# A nanobody against RNA polymerase factor sigma-70

A charged aspartate stands out among the mostly hydrophobic side chains of a site on RNA polymerase factor sigma-70 from Actinomycetes. All structures and binding changes described here come from computation, not experiment.

Target: MPIQGGGLRAALASVNRQPAVAFYLWRKPEGAYLPLTIDVLRVKGGAITEIVTFHDDQFPRLGLPERLPADGTE

Starting nanobody: QVQLQESGGGLVQAGGSLRLSCAASGQTDSTYIMGWFRQAPGKEREFVALIYLNVGAPYYADSVQGRFTISRDNAETTVYLQMNSLKPEDTAVYYCAANRFGSGISLDGYDYWGQGTQVTVSS

A model of the two together, with the target as the first chain:
């Protein structure tokens, strides 16, 4: 089973000064969490007004890590 | 494997308020988005509100903006929907949903659903 419900990890990020949530998926062959998608949020008055989603191939251009280690501690 | 349990539904007069709760249990450390949907008889299930749990930022359907507030309780993995200024058209079964990434408002993106709680708004 390469992907399970607990195999998703979210990280807070900032893209062009906007809050963002980057999602990474555990990939057993790589032994790491690899990029899946990122949601960039436009927030006004304490609520989201726009959500823009980018795919995994945009992570380098957005300055996001291309992998996260196992268990998030290393 | 997240289980969701809604509560707080009921009968209320137009102009009144209700607060719905959705308690999440199981493997909740992988739950990053929670939302509320509703379905009136004979209609498709529609988006109401969502919150990104790790940001705390909510997003609302136009029809409820300014009347409904989604929030969370950090002590438990529980999300609330405060519904104010209720109208008869808000009558529906309200469903809690979890673990959405991507578009955020699409039914297709949610992996876990509650059983639903009935909200009835009388004139």
């Amino acid at each position: 089973m390469p992907i399970q419900g607990g195999g998703l990890r979210a990280a807070l990020a900032s893209v062009n000064r906007q809050p963002a949530v980057a999602f990474y998926l555990w990939r057993k062959p790589e032994g790491a969490y690899l990029p899946l998608t990122i949601d960039v949020l436009r927030v006004k008055g304490g609520a989201i007004t726009e959500i823009v989603t980018f795919h995994d191939d945009q992570f380098p251009r957005l300055g996001l890590p291309e992998r996260l280690p196992a268990d998030g501690t290393e | 494997q997240v289980q969701l349990q809604e509560s707080g539904g009921g009968l209320v007069q137009a102009g009144g308020s209700l607060r719905l709760s959705c308690a999440a249990s199981g493997q909740t450390d992988s739950t990053y988005i929670m939302g509320w949907f509703r379905q009136a008889p004979g209609k498709e299930r529609e988006f109401v509100a969502l919150i990104y749990l790790n940001v705390g930022a909510p997003y609302y359907a136009d029809s409820v903006q300014g009347r409904f507030t989604i929030s969370r309780d950090n002590a438990e993995t529980t999300v609330y929907l405060q519904m104010n200024s209720l109208k008869p058209e808000d009558t529906a079964v309200y469903y809690c949903a979890a673990n959405r990434f991507g578009s955020g408002i699409s039914l297709d993106g949610y992996d876990y659903w509650g059983q639903g709680t009935q909200v009835t708004v009388s004139s």

Numbering runs sequentially along each chain rather than following an antibody scheme. Every mutation is in the nanobody, whose binding loops are CDR1, CDR2 and CDR3. Each mutant is made from, and compared with, the working design, the best so far.

## CDR2 and the target's strands

After Asp29 to Ser, Asn54 to Leu and Leu107 to Val, does the nanobody bind more or less avidly?

Prediction: More avidly, it seems, and this becomes the working design. Asn54 rests against target Val21, whereas leucine reaches target Ala10, Ala11 and Leu12. Positions 29 and 107 make no lasting contact, so covering this nonpolar patch is the likeliest, though not isolated, cause.

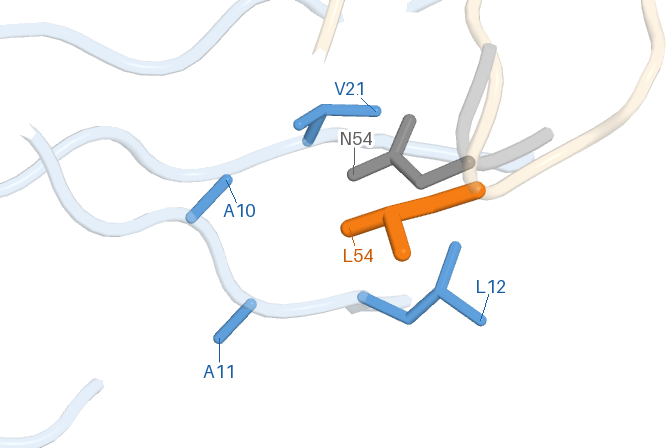
Asn54 to Leu, old side chain gray and new orange, with target Ala10, Ala11, Leu12 and Val21 in blue. Only one of the repeated predictions is pictured each time, with dashes for its possible hydrogen bonds; a bond that most other predictions lack is treated as absent in the text.

Are Pro58 to Met, Asn99 to Ile and Arg100 to Val predicted to strengthen or weaken binding?

Prediction: To weaken it greatly, leaving no reliable binding position. Pro58 had lain against target Ala47, hydrogen-bonding backbone to backbone with Ile48. Flexible methionine may hold that pairing less well.

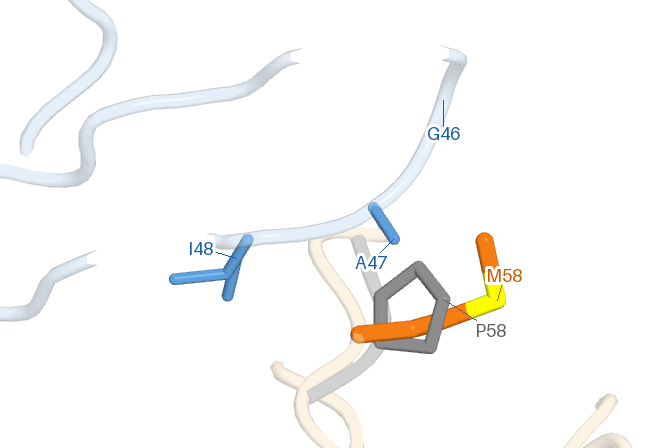
Pro58 to Met, overlaid on the earlier pose beside target Ala47 and Ile48.

Is the mutant with Ser30 to Gly, Leu54 to Ala and Phe101 to Pro a gain, a loss or neutral for binding?

Prediction: A large loss, and the nanobody shifts. Ala54 loses leucine's patch, probably being too short, and Gly30 no longer grazes target Leu8. Pro101 keeps target Leu8 but exchanges Leu36 for Phe23.

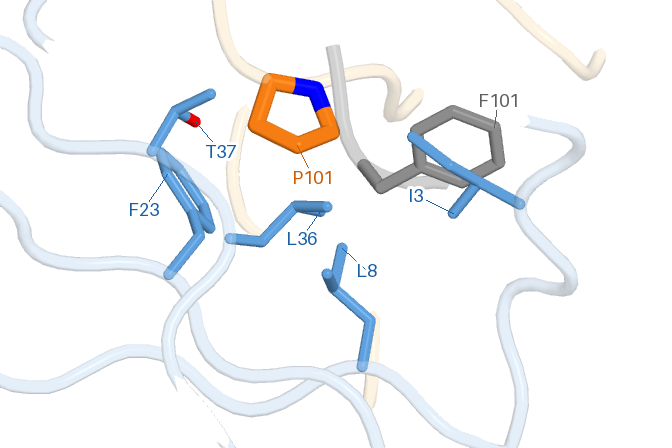
Phe101 to Pro near target Leu8, Phe23 and Leu36.

## The aromatic contacts

Suppose Tyr32 to His, Leu54 to Asn and Tyr110 to Trp are introduced. What happens to binding?

Prediction: It probably weakens. His32 keeps target Leu8, Ala10 and Phe23 but loses Arg9, while Asn54 only skims Ala10, Leu12 and Val21, consistent with a nonpolar preference there. Binder Tyr59 gains target Thr49, and Trp110 makes no lasting contact.

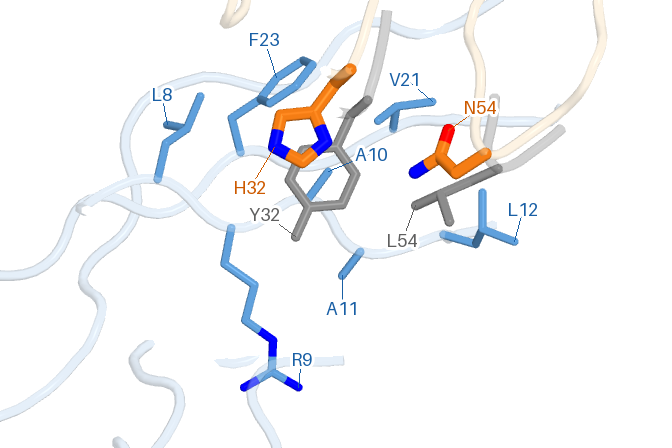
Tyr32 to His and Leu54 to Asn near target Arg9, Ala10, Leu12 and Phe23.

Are Tyr52 to Gln, Ala57 to Lys and Gly104 to Ile expected to increase affinity?

Prediction: No; a steep decrease is expected, with no convincing complex. Tyr52 had hydrogen-bonded to target Asp39 amid Val21, Leu41, Ile48 and Ile51, a surface glutamine probably cannot cover. Lys57 also brings charge where alanine met target Ile48.

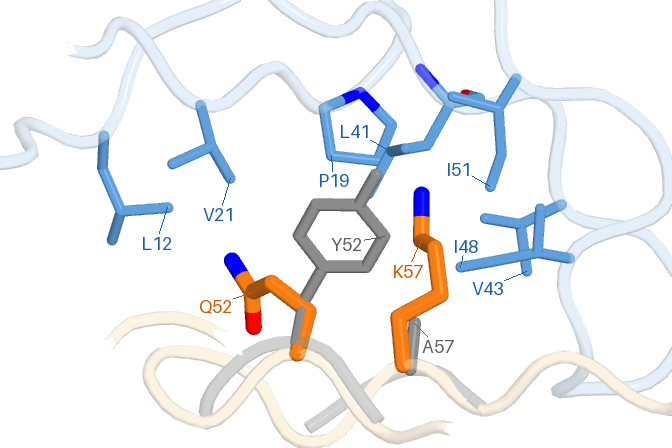
Tyr52 to Gln and Ala57 to Lys, overlaid on the earlier pose near target Val21, Leu41 and Ile48.

After Ile33 to Phe, Ala57 to Tyr and Phe101 to Met, is binding more or less avid?

Prediction: Far less avid, it seems. Position 33 keeps target Phe23, Tyr57 adds target Val43 to Ile48, and binder Val55 gains target Val21. Met101, however, leaves target Leu8 and Leu36 for Ile3 and Leu25, which may outweigh those additions.

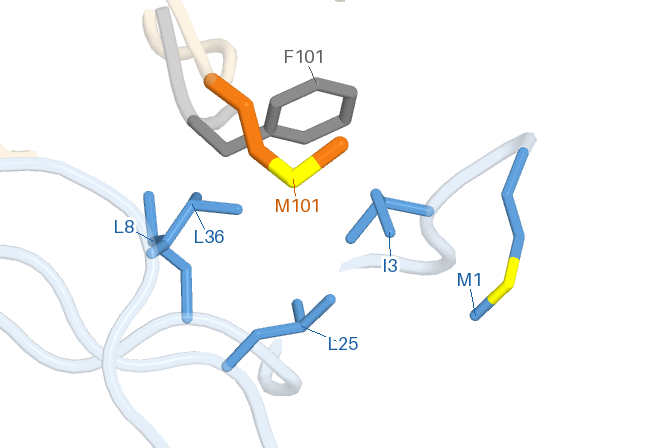
Phe101 to Met among target Ile3, Leu8, Leu25 and Leu36.

Are Tyr52 to Trp, Tyr59 to Gly and Arg100 to Lys predicted to strengthen or weaken binding?

Prediction: To weaken it sharply, and the nanobody's placement becomes uncertain. Tryptophan is bulkier and has no hydroxyl to offer target Asp39, while glycine removes the ring that covered target Ile48 and Ile51. Either could be responsible.

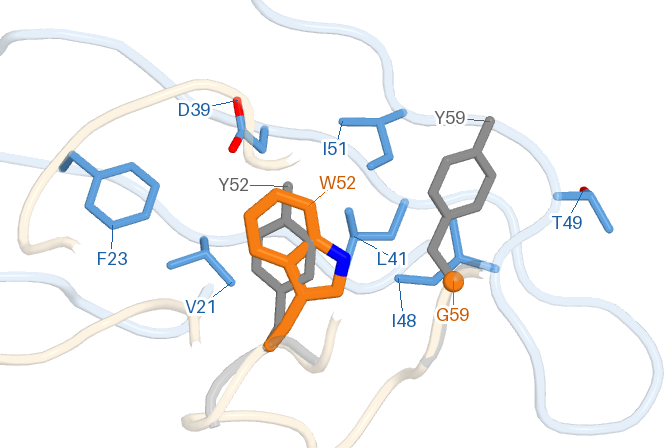
Tyr52 to Trp and Tyr59 to Gly, overlaid on the earlier pose near target Asp39, Ile48 and Ile51.

## The rim of the interface

Do Thr31 to Ile, Ser103 to Arg and Tyr110 to Trp amount to a gain, a loss or no change in binding?

Prediction: A gain, and all three join the working design. The contacts do not explain it: none of the new side chains steadily touches the target. Ser103 had only brushed target Asp39 and Thr53, and binder Ile33 now loosens from target Phe23.

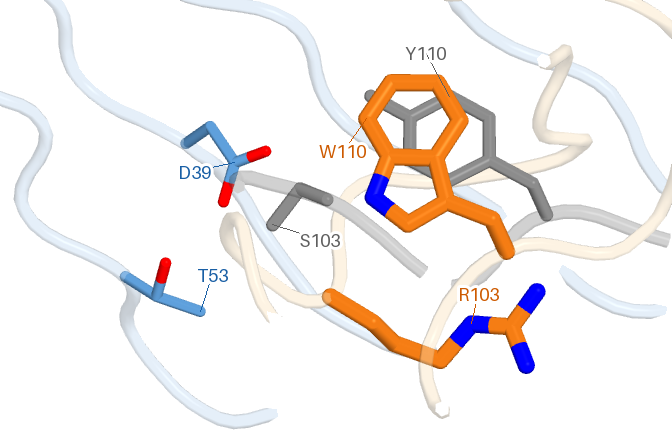
Ser103 to Arg and Tyr110 to Trp, with target Asp39 and Thr53.

Suppose Val55 to Ile, Pro58 to Thr and Ser106 to Asn are introduced. How does binding respond?

Prediction: It probably weakens greatly, and the nanobody sits differently. Ile55 settles against target Ala10 and Leu12, where valine had only glancing contacts, and Asn106 grazes target Thr49 and Glu50. Thr58 loses target Ala47 and the Ile48 backbone bond, plausibly the costlier change.

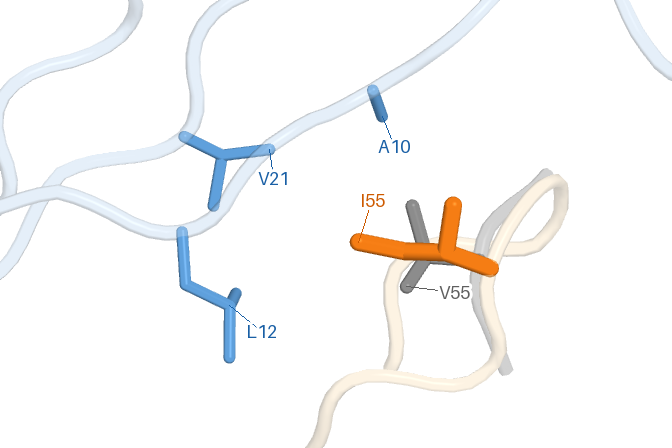
Val55 to Ile near target Ala10, Leu12 and Val21, with the old binder overlaid on the new pose.

## Around target Leu8, Ala10 and Phe23

Are Tyr32 to Asn, Arg100 to Thr and Phe101 to Gly expected to raise affinity?

Prediction: No; a large drop is expected, with a different binding position. Asn32 keeps only target Phe23, losing Arg9 and Ala10. Thr100 releases target Leu8, and Gly101 gives up target Ile3, Leu8, Phe23 and Leu36. These smaller residues presumably leave hydrophobic surface uncovered.

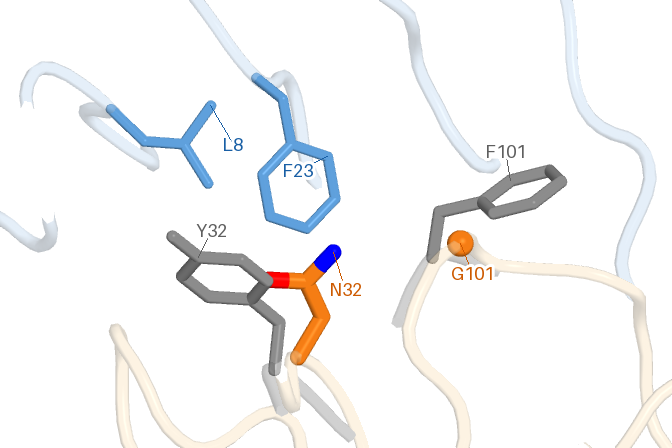
Tyr32 to Asn and Phe101 to Gly near target Leu8 and Phe23, with the old binder overlaid on the new pose.

After Leu54 to Gly, Val55 to Ile and Phe101 to Pro, does the nanobody bind more or less avidly?

Prediction: Much less avidly, it seems, and no dependable complex emerges. The leucine on target Ala10 and Leu12 and the aromatic ring on target Leu8 and Leu36 both disappear, probably loosening CDR2 and CDR3 together.

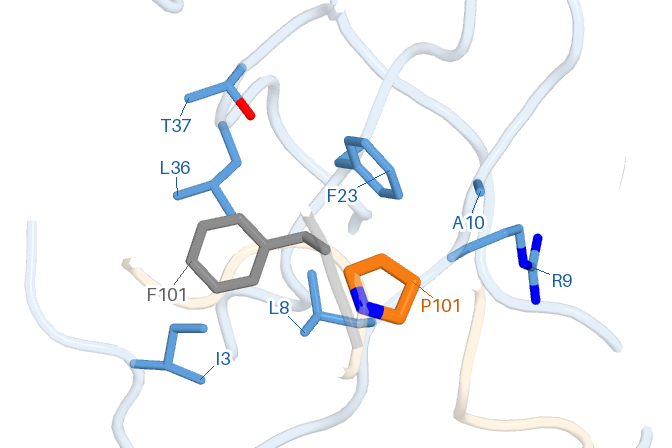
Phe101 to Pro, overlaid on the earlier pose near target Ile3, Leu8, Phe23 and Leu36.

Are Leu54 to Gly, Val55 to Ile and Pro58 to Thr predicted to strengthen or weaken binding?

Prediction: To weaken it greatly. Gly54 leaves leucine's patch, Thr58 merely grazes target Ile48, and binder Tyr52 and Ala57 lose their hold on that residue. New contacts apparently cannot compensate: Ile55 meets target Leu12, Ile33 regains target Phe23, and Tyr32 reaches target Ile3 and the Leu8 backbone.

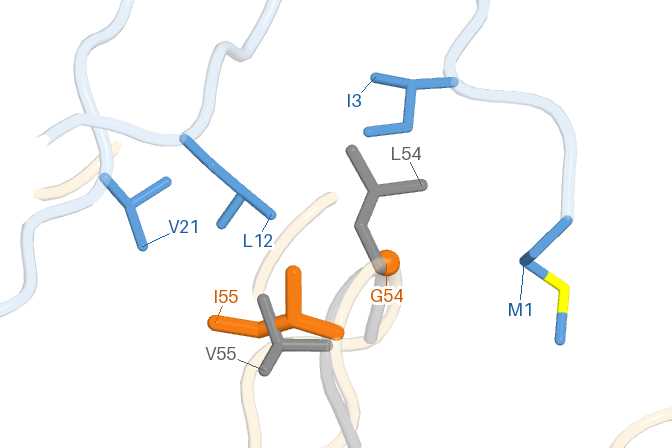
Val55 to Ile and Leu54 to Gly near target Ile3 and Leu12, with the old binder overlaid on the new pose.

Is the mutant with Ser30 to Trp, Leu54 to Pro and Tyr59 to Phe a gain, a loss or neutral?

Prediction: A large loss, without a trustworthy binding position. Trp30 removes the serine that hydrogen-bonded to the backbone of target Leu8, and proline may distort CDR2 beside target Ala10 and Leu12. Phe59 retains a ring and looks the mildest mutation.

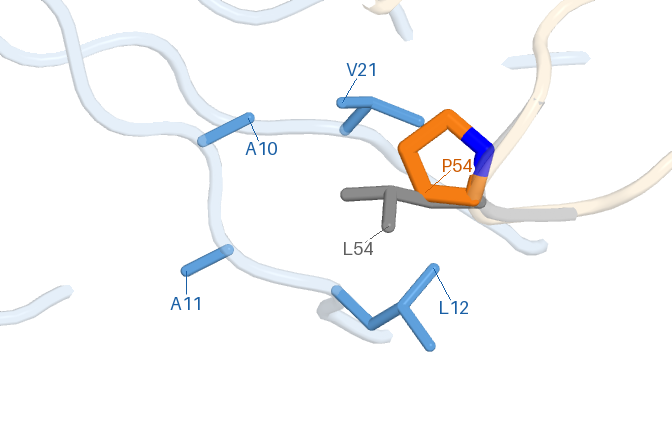
Leu54 to Pro, overlaid on the earlier pose near target Ala10 and Leu12.

Suppose Tyr32 to Pro, Ile33 to Tyr and Val55 to Pro are introduced. What happens to binding?

Prediction: It probably weakens severely. Pro32 touches target Leu8 and Phe23 but loses Arg9 and the Ala10 backbone bond, while Pro55 meets target Leu12. Tyr33 presses on target Phe23 as binder Phe101 loses it, suggesting competition for that ring.

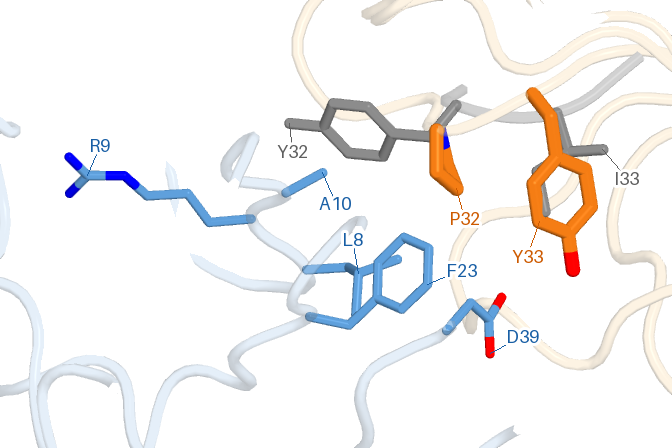
Tyr32 to Pro and Ile33 to Tyr near target Leu8, Arg9, Ala10 and Phe23.

## Around target Asp39 and Ile48

Are Ile33 to Glu, Leu54 to Met and Ala57 to Val expected to increase affinity?

Prediction: No; a large decrease is expected. Contacts explain little, since Met54 covers leucine's patch and Val57 adds target Val43 and Ala47 to Ile48. Glu33 loses a faint touch on target Phe23, and its charge may be costly near this nonpolar surface.

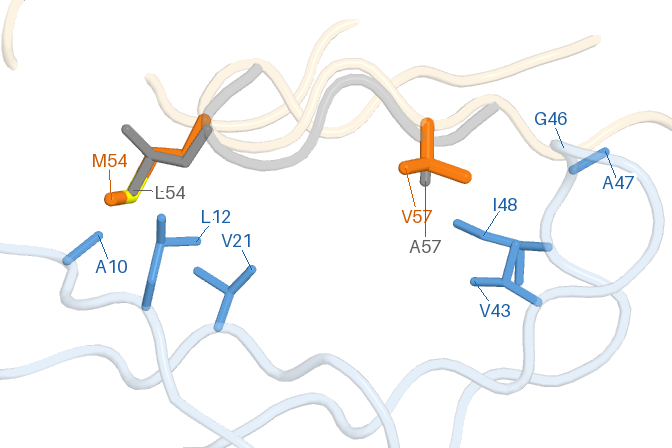
Leu54 to Met and Ala57 to Val near target Ala10, Leu12, Val43 and Ile48.

After Ser30 to Ile, Tyr52 to Met and Pro58 to Gln, is binding more or less avid?

Prediction: Far less avid, it seems, with no clear placement. The replaced residues had hydrogen-bonded to target Leu8, Asp39 and Ile48, respectively. Isoleucine and methionine lack hydroxyls, and glutamine may relax the backbone that proline constrained.

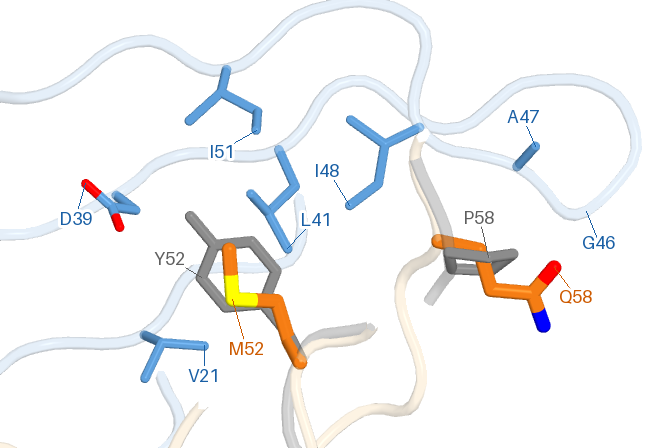
Tyr52 to Met and Pro58 to Gln, overlaid on the earlier pose near target Asp39, Ala47 and Ile48.

Are Tyr52 to Asp, Leu54 to Phe and Tyr59 to Arg predicted to strengthen or weaken binding?

Prediction: To weaken it drastically, leaving no credible complex. Charges replace both rings that covered target Ile48 and Ile51, and Asp52 may repel target Asp39. The effect of Phe54 cannot be separated out.

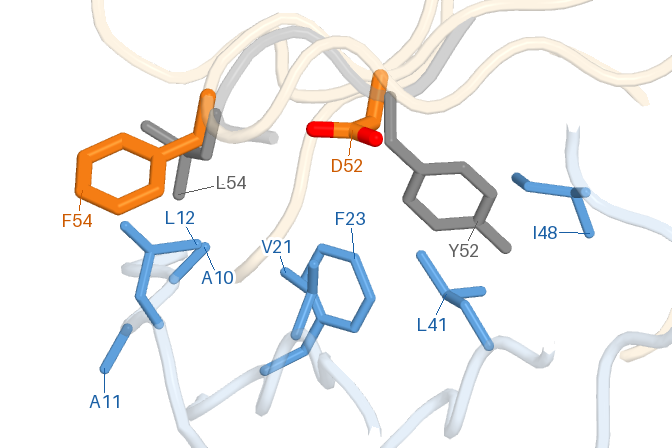
Tyr52 to Asp and Leu54 to Phe, overlaid on the earlier pose near target Leu12, Val21 and Leu41.

Do Ser30 to Leu, Tyr52 to Val and Leu54 to Val amount to a gain, a loss or no change?

Prediction: A large loss, and the nanobody cannot be reliably placed. The hydroxyls facing target Leu8 and Asp39 vanish, and the valines probably fall short of the surfaces that tyrosine and leucine reached. Being hydrophobic appears insufficient.

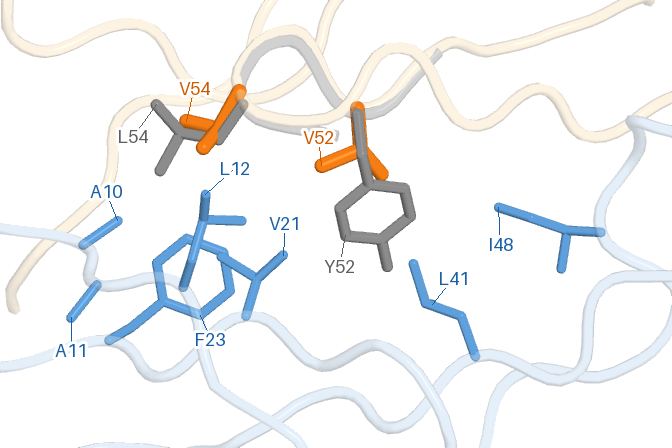
Tyr52 to Val and Leu54 to Val, overlaid on the earlier pose near target Ala10, Leu12, Val21 and Ile48.

## The whole interface

The best design carries Asp29 to Ser, Thr31 to Ile, Asn54 to Leu, Ser103 to Arg, Leu107 to Val and Tyr110 to Trp. It is predicted to bind far better than the starting nanobody, through a confidently modelled interface.

Final nanobody: QVQLQESGGGLVQAGGSLRLSCAASGQTSSIYIMGWFRQAPGKEREFVALIYLLVGAPYYADSVQGRFTISRDNAETTVYLQMNSLKPEDTAVYYCAANRFGRGISVDGWDYWGQGTQVTVSS

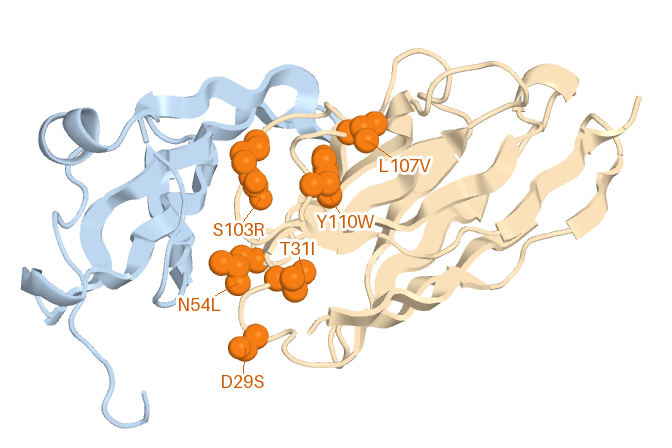
The final complex, target pale blue and binder pale orange, with side chains that differ from the start as orange spheres.

Because the mutations come in groups, preferences at single positions are inferences. In CDR2, the predictions favor Tyr52, whose ring covers hydrophobic strands while its hydroxyl meets target Asp39, and a leucine-sized nonpolar residue at 54 for target Ala10 and Leu12. Around target Ile48 they favor small Ala57, backbone-pairing Pro58 and aromatic Tyr59, with framework Tyr60 against target Ala47.

In the other loops, they favor Ser30 and Tyr32 hydrogen-bonding to the target backbone, Arg100 against target Leu8, and the Phe101 ring among target Ile3, Leu8, Phe23 and Leu36. They disfavor shrinking the contacting rings, placing charges against nonpolar patches, adding prolines to the contact loops, and giving up these central interactions for extra contacts at the rim.